Q: A tyrosine on a target loop sits among several side chains of this nanobody. The target is a bacterial plasmid pRiA4b ORF-3 family protein.

Target sequence: MNNYLYQLKITLLKSKPPIWRRFTVPSTFTLDNLHDVVQIVMGWTDSHLHEFIIDAEHYTNDPEGYGDGLPSNKYRLNRLIFQEGQTFSYIYDFGDYWVHKIVVEKILPVDSTTEEGKEVTCITGKRASPPEDVGGIYGYMEFCEAIKDSEHKEHDSYVEWVGEDFDPNEFDIDYINIELDEYMSKSPNKR

Starting nanobody, numbered sequentially rather than by an antibody scheme: QVQLVESGGGSVQAGGSLRLSCAASGVTGIILIMGWFRQAPGKQREFVAAIYLIIDITYYADSVKGRFTITRDNAKNTMYLQMDSLKPEDTAVYYCNAKIQSGRRPAQDYWGQGTQVTVSS

Folding the sequences together gives this model.
């Protein structure tokens, strides 16, 4: 098994304008480690189940999902990803159903780290992820319409619910990378 | 109110074919997944096939791969299961399932009443 660094681009499907992140992970990560990184780059709370769909096979932490799903904590990326341009899907929260497309942009030698030997780094991205529990992409679209229009019948309810600080265009890469550094300080890859 | 109505079940000899239909009505939200499950007498309900509608990917249980084909007609909210090369082991009640999200509520699973498929040896 060869050790590489994968540069991935994740995009939240049906988001308009697009919500996406570009980041790196070691090829030796499990899919569960990749899930943890995605939660951090998206700014989510890891409060729900997830699923990866790769070459029509399902990898999940949900024992009651569709089909004969495989355990996501038992499969490493270097057993599943072989070429640049390969795509796969990631679904977070089977209630809100956040569907993402992940593109393998680059497969690099492990010594190609960009910042002081870091293997896990967020390189760039755009826009805030939808708030947890907003009701999926449909609910988020309605939420965004409501918060920008003070005459919307649900404007006050949504503003109170989200706490007034939500900016759909916010992307705080420095905070994300602090959280990724903390994640890596726990040595998750040795699991 | 969401209703799923199956049709197309029946009896066939081994090696034969059947085509099941599932029509969804009363949908006020977005259908995320449509699929088929089956239950033989004395056994647990098992997954057969599904379509993940947002990513347009089909998924099949190993026992039916290469023999069954799932498709849908978006305009009619109708899903089909073409079952070829049927075996006696395929005998079961076949249930349509849909996962539907309405507004801010978590997605819910809906089930049809089932249609009997019987494959004689």
């Amino acid at each position: 098994m060869n050790n590489y660094l994968y540069q991935l681009k994740i995009t939240l499907l049906k988001s308009k304008p697009p919500i996406w992140r570009r980041f790196t992970v070691p090829s030796t990560f499990t899919l569960d480690n990749l899930h943890d990184v995605v939660q951090i780059v998206m700014g989510w709370t890891d409060s729900h189940l997830h699923e990866f769909i790769i070459d029509a096979e399902h990898y999940t932490n949900d024992p009651e999902g569709y089909g004969d799903g495989l355990p996501s904590n038992k499969y490493r990326l270097n057993r599943l990803i072989f070429q640049e341009g390969q795509t796969f899907s990631y679904i977070y929260d089977f209630g809100d159903y956040w569907v993402h497309k992940i593109v393998v942009e680059k497969i690099l030698p492990v010594d190609s780290t960009t910042e002081e030997g870091k293997e896990v780094t967020c390189i760039t991205g755009k826009r805030a992820s939808p708030p947890e529990d907003v009701g999926g992409i449909y609910g988020y679209m309605e939420f965004c319409e409501a918060i920008k229009d003070s005459e919307h019948k649900e404007h006050d309810s949504y503003v109170e619910w989200v706490g007034e600080d939500f900016d759909p265009n916010e992307f705080d890469i420095d905070y994300i990378n602090i959280e990724l550094d903390e994640y890596m300080s726990k040595s998750p890859n040795k699991r | 109110q969401v209703q799923l109505v199956e049709s197309g079940g029946g009896s066939v000899q081994a090696g034969g074919s059947l085509r099941l239909s599932c029509a969804a009505s009363g949908v006020t939200g977005i259908i995320l997944i449509m699929g088929w499950f089956r239950q033989a007498p004395g056994k647990q309900r098992e997954f057969v096939a599904a379509i993940y509608l947002i990513i347009d990917i089909t998924y099949y249980a190993d026992s039916v791969k290469g023999r069954f084909t799932i498709t849908r007609d978006n305009a009619k909210n109708t899903m089909y299961l073409q079952m070829d090369s049927l075996k006696p082991e395929d005998t079961a009640v076949y249930y349509c399932n849909a996962k539907i999200q309405s507004g801010r509520r978590p997605a819910q699973d809906y089930w049809g009443q089932g249609t009997q498929v019987t494959v004689s040896s």

What surrounds that tyrosine?

A: Target Y66 rests against binder I33, F37 and F47 and hydrogen-bonds to binder N97. All structures and binding outcomes here come from computation, with nothing measured. Each mutant is built on, and compared with, the working design, meaning the best so far.

Q: Is the I33Y, Y59V mutant a stronger or weaker binder than the start?

A: Much weaker, as predicted. In CDR1, I33 packs against target Y66 and Y97. In CDR2, Y59 touches target A56 and H58 and hydrogen-bonds to the D68 backbone. The mutant has no reliable pose. Crowding at 33 or the loss of the ring and hydroxyl at 59 could be responsible.

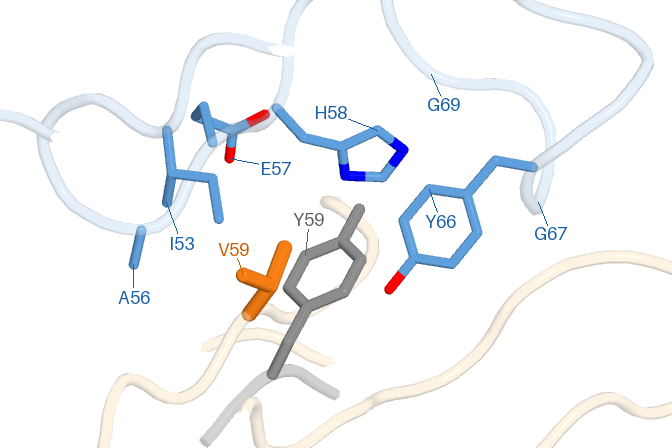
Y59V near target A56, H58 and Y66, with the old side chain gray, the new one orange and target residues blue. In every panel, a dashed line is a polar contact in that particular model; only those that persist from model to model count as bonds in the text.

Q: Does the A107F mutant hold onto the target as well?

A: No, its predicted hold is far weaker. In CDR3, A107 lies against target G95, and their backbones share a hydrogen bond. The mutant cannot be placed with confidence, suggesting that this close approach leaves no room for a ring.

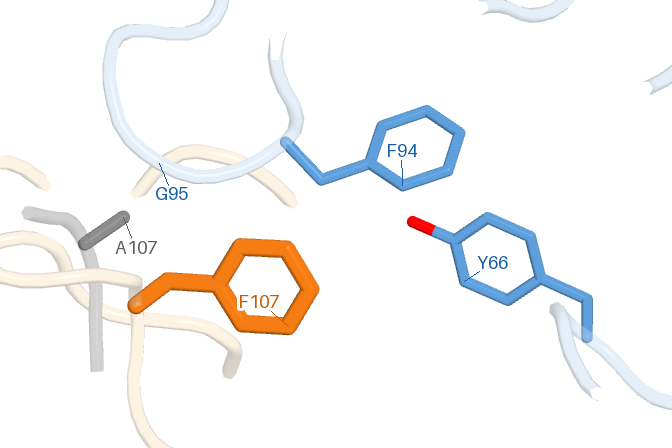
A107F beside target Y66, F94 and G95.

Q: Is I54F with A107D beneficial, detrimental or neutral?

A: Detrimental, by prediction. In CDR2, I54 packs against target Y97 and V99, while A107 meets G95. No dependable pose emerges. Phenylalanine may overfill the first spot, or aspartate may bring an unpaired charge to the second.

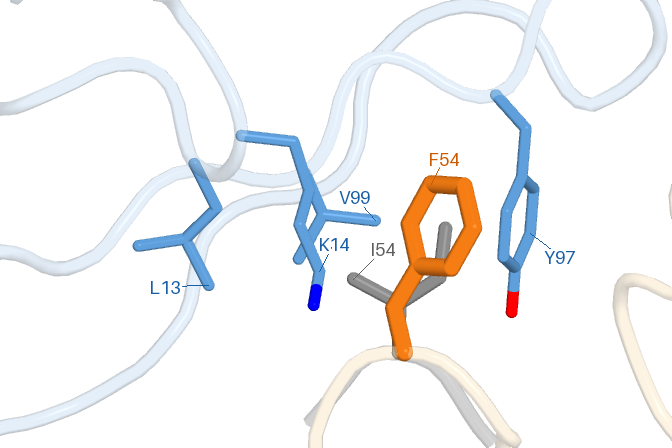
I54F near target L13, K14, Y97 and V99.

Q: Do I54V and Y59N together strengthen, weaken or preserve binding?

A: They weaken it, by this estimate. Valine offers target Y97 and V99 less surface, and asparagine has no ring to lay against H58. Either loss could matter, but the new contacts are uncertain.

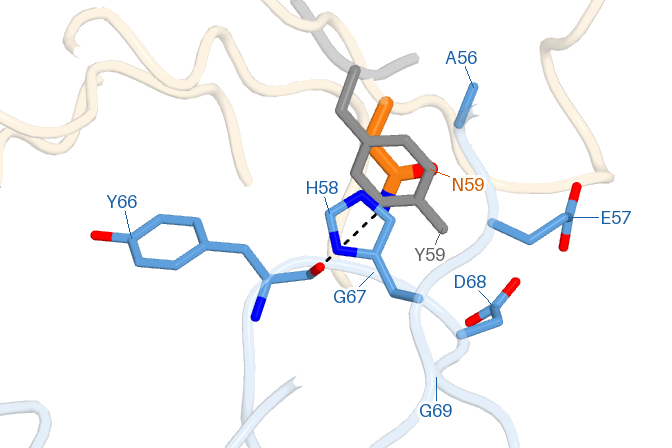
Y59N near target A56, H58 and D68.

Q: Does the nanobody bind better with A50V?

A: No, predicted binding is about the same. This CDR2 position only grazes target Y66 with either side chain. Binder I33 and N97 lose their contacts with Y66, and the contacts do not explain why that costs so little. The working design keeps alanine.

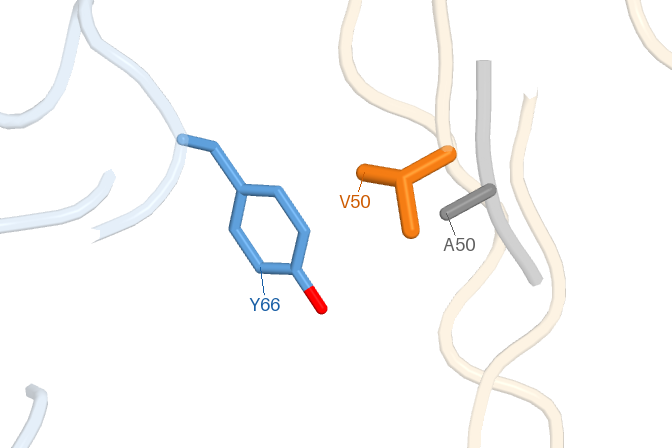
A50V beside target Y66.

Q: Which describes the I33V, I54D mutant, stronger or weaker?

A: Weaker, in the prediction. Both isoleucines pack on target Y97, with I33 also reaching Y66 and I54 reaching V99. The mutant's placement is unresolved. Trimming one and charging the other plausibly erodes this hydrophobic patch.

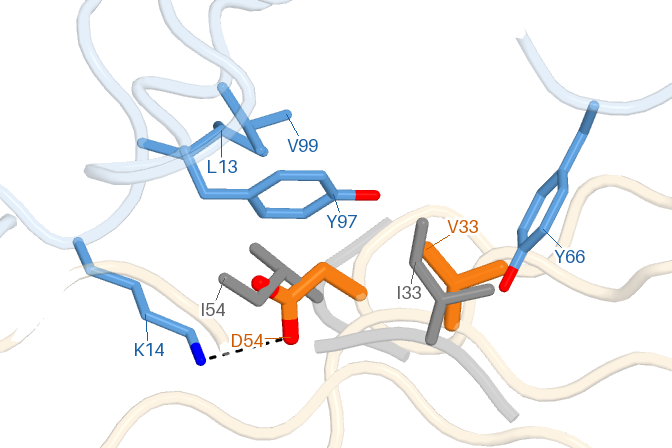
I54D and I33V near target Y66, Y97 and V99.

Q: With I30Y and A107M, is the grip as good as before?

A: No, it is expected to loosen. In CDR1, I30 leans on target Y138, and A107 sits against G95. There is no trustworthy new pose. Methionine fits the idea that 107 has little room, but the change at 30 could contribute.

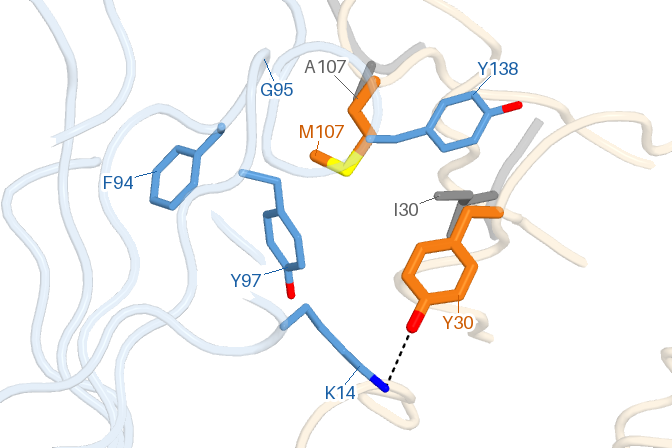
A107M and I30Y near target F94, G95 and Y138.

Q: What label suits I55Y: beneficial, detrimental or neutral?

A: Detrimental, as computed. In CDR2, I55 only brushes target L13, I53, S89 and V99, yet tyrosine leaves the complex without a convincing pose. Light contact apparently need not mean spare room. The start remains the working design.

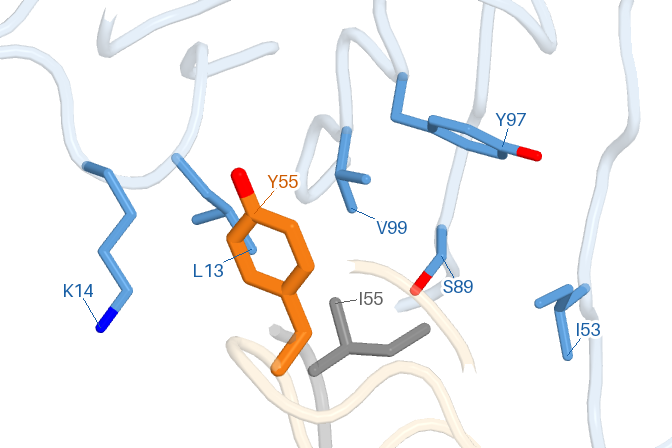
I55Y among target L13, I53, S89 and V99.

Q: What is your estimate of the effect of I57S on binding?

A: It is predicted to strengthen it. In CDR2, I57 has no consistent target contact, and serine just grazes target I53. However, binder I55 now packs against target I53 and S89, so the smaller neighbour may let the loop settle closer. I57S enters the working design.

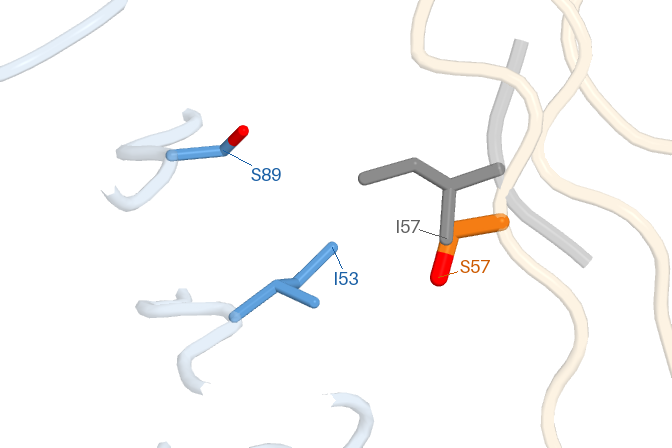
I57S near target I53 and S89.

Q: Does Q101K make for better binding?

A: Yes, better in the model. In the working design, Q101 of CDR3 hydrogen-bonds to the backbones of target G95 and D96. Lysine instead lies along D96 and bonds to the G135 backbone. Its reach and positive charge may suit this acidic spot, though no salt bridge appears. Q101K is kept.

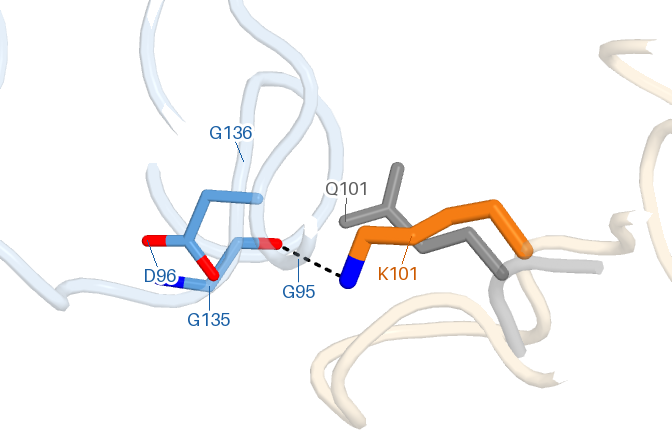
Q101K near target G95, D96 and G135.

Q: Is the L32T, Y59N mutant stronger or weaker than the working design?

A: Far weaker, by prediction. In CDR1, L32 packs on target Y97, while Y59 now rests on H58 and bonds to the G69 backbone. Both replacements are smaller and more polar, and no firm pose results. The blame cannot be divided between them.

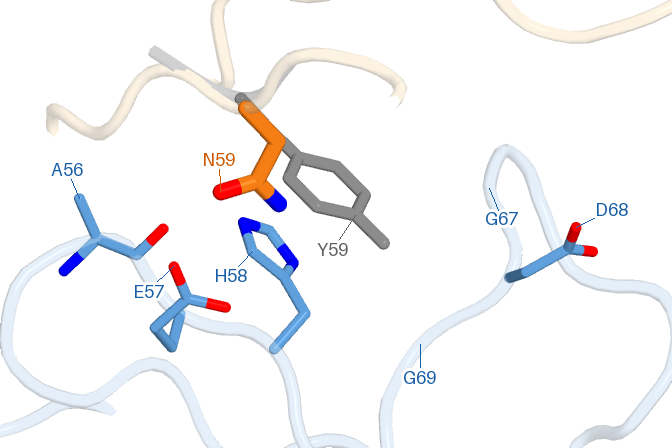
Y59N near target H58 and G69, with the mutant laid onto the earlier design's pose.

Q: Does a mutant carrying Y59K and K101R hold on as well?

A: No, it is modelled to hold on far less well. K59 still touches target H58 but loses the hydrogen bond to G69. R101 gives up the packing on D96 and the bond to G135, merely skimming that area. Keeping a positive charge at 101 does not preserve those contacts, though either mutation could drive the drop.

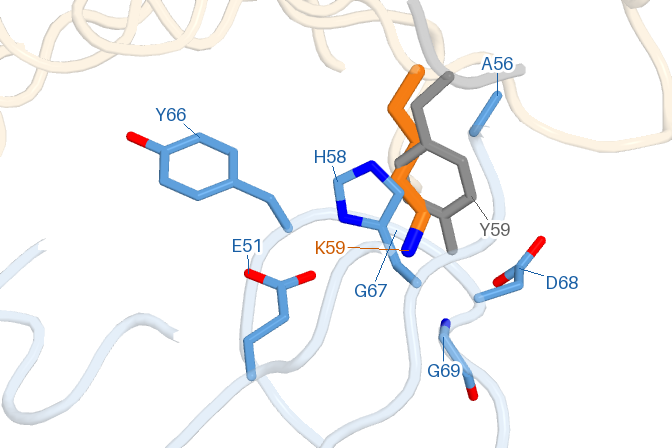
Y59K near target H58, D68 and G69.

Q: How would you label S102D with R105H?

A: Beneficial, according to the prediction. Neither CDR3 position contacts the target steadily before or after, so contacts do not explain the gain. The pair makes the loop less positive and might alter its shape. Both join the working design.

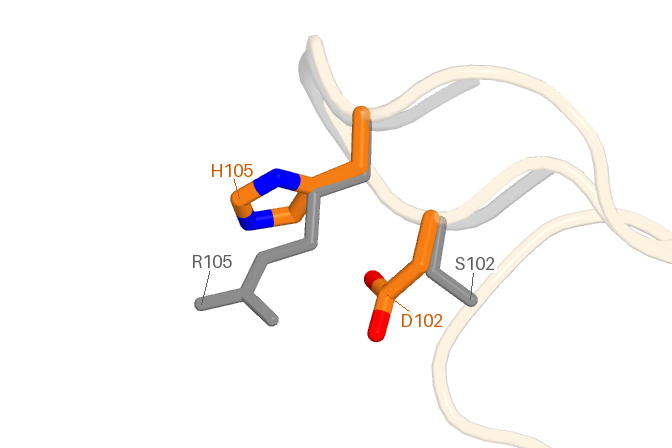
R105H and S102D, with no target residue close enough to be drawn.

Q: Would you expect I30E with Q108E to strengthen, weaken or preserve binding?

A: Strengthen it, by this estimate. Position 30 trades packing on target Y138 for a salt bridge with target K14. Position 108, in CDR3, has no steady contact either way. The charge pair is the visible explanation, but it is not isolated. Both mutations carry forward.

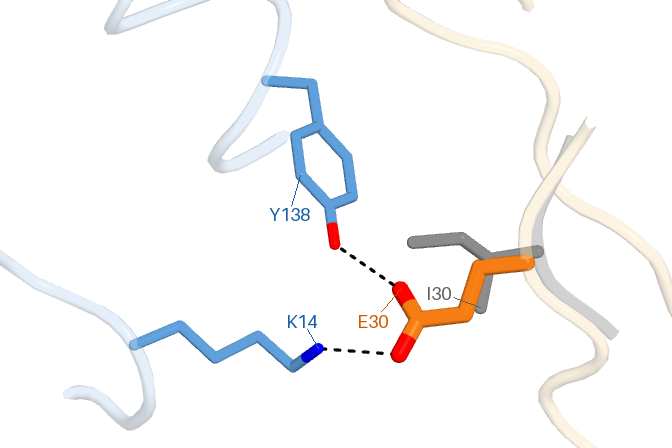
I30E near target K14 and Y138.

Q: Is binding better with K99V and the reversion E108Q?

A: No, the prediction is much worse. In CDR3, K99 only lightly touches target Y66, F94 and Y97, and E108 has no regular partner. The mutant lacks a credible pose. Such sparse contacts explain little, although K99 might support the loop's shape.

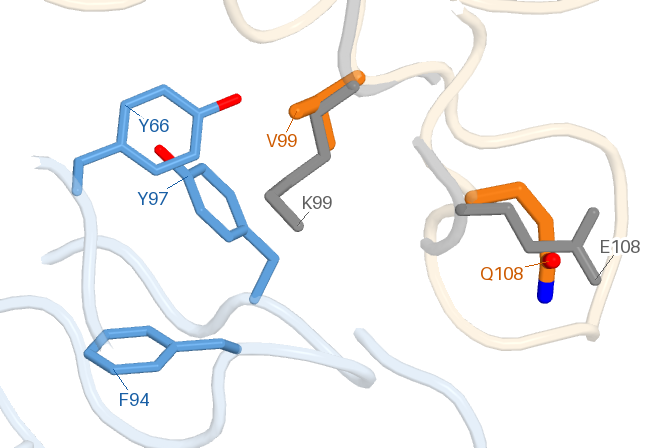
K99V and E108Q near target Y66, F94 and Y97, with the mutant laid onto the earlier design's pose.

Q: Do L32R and R104L give a stronger binder or a weaker one?

A: A far weaker one, as modelled. L32 packs on target Y97. In the working design, R104 of CDR3 forms salt bridges with target E142 and E154 and a hydrogen bond with Y158. The new pose is uncertain, but leucine cannot make those bonds, and arginine at 32 puts charge in a hydrophobic patch.

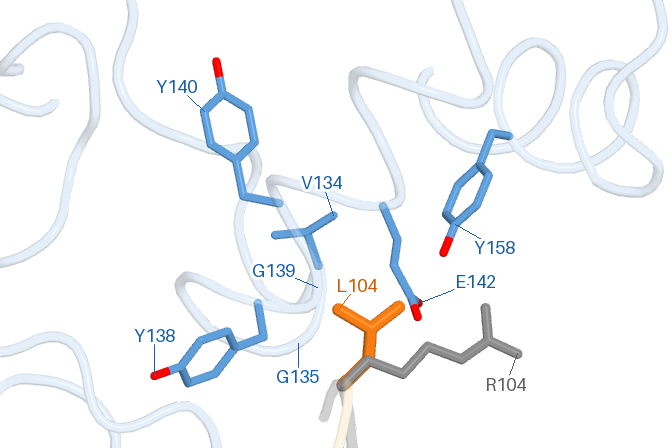
R104L near target Y138, E142 and Y158, with the mutant laid onto the earlier design's pose.

Q: Does the S57Y, R104Y mutant keep its hold?

A: No, its computed hold is much poorer. Where S57 grazes target I53 and A56, tyrosine packs on both and bonds to the A56 backbone. Y104, however, loses both salt bridges and the Y158 bond, only brushing V134, G135, Y138 and G139. That loss probably outweighs the added contacts, though bulk at 57 may also hurt.

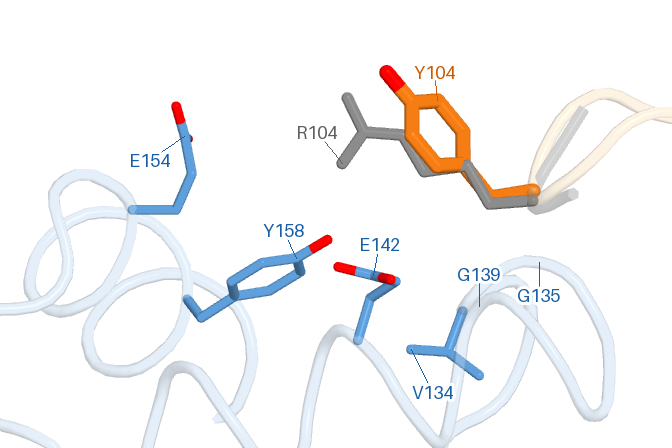
R104Y near target E142, E154 and Y158.

Q: Which design is best overall?

A: The one carrying I30E, I57S, Q101K, S102D, R105H and Q108E. It is predicted to bind far better than the start, with a confidently modelled interface.

Its sequence: QVQLVESGGGSVQAGGSLRLSCAASGVTGEILIMGWFRQAPGKQREFVAAIYLIIDSTYYADSVKGRFTITRDNAKNTMYLQMDSLKPEDTAVYYCNAKIKDGRHPAEDYWGQGTQVTVSS

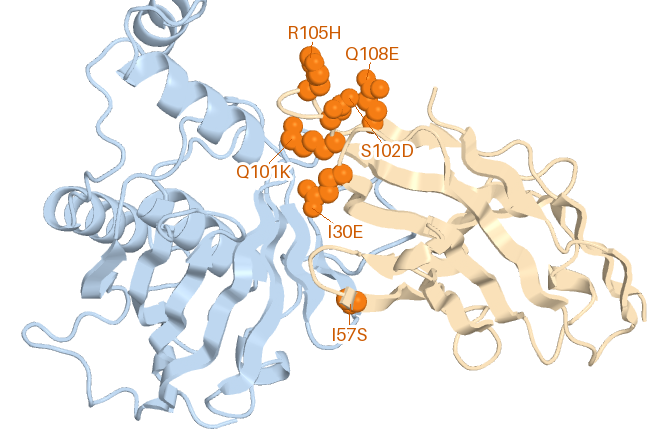
The whole final complex, with the target pale blue, the binder pale orange and side chains that differ from the start as orange spheres.

Q: What does this target want from a binder?

A: The predictions favor a hydrophobic centre, with binder I33, F37 and F47 around target Y66, and L32, I33 and I54 against target Y97. Binder N97 and D109 hydrogen-bond to Y66. Binder Y52 and Y59 lay rings against target H58, with Y52 also bonding to E51, while I55 packs on target I53 and S89.

Around that centre they favor matched charges: binder E30 with target K14, binder K65 with target E57, and binder R104 with target E142 and E154. They also prefer lysine at binder 101, beside target D96, and small side chains at 57 and 107.

They disfavor large rings at binder 55 and 107. Replacing L32, I33, I54, Y59, K99 or R104 also looks risky, though that evidence comes entirely from paired mutations.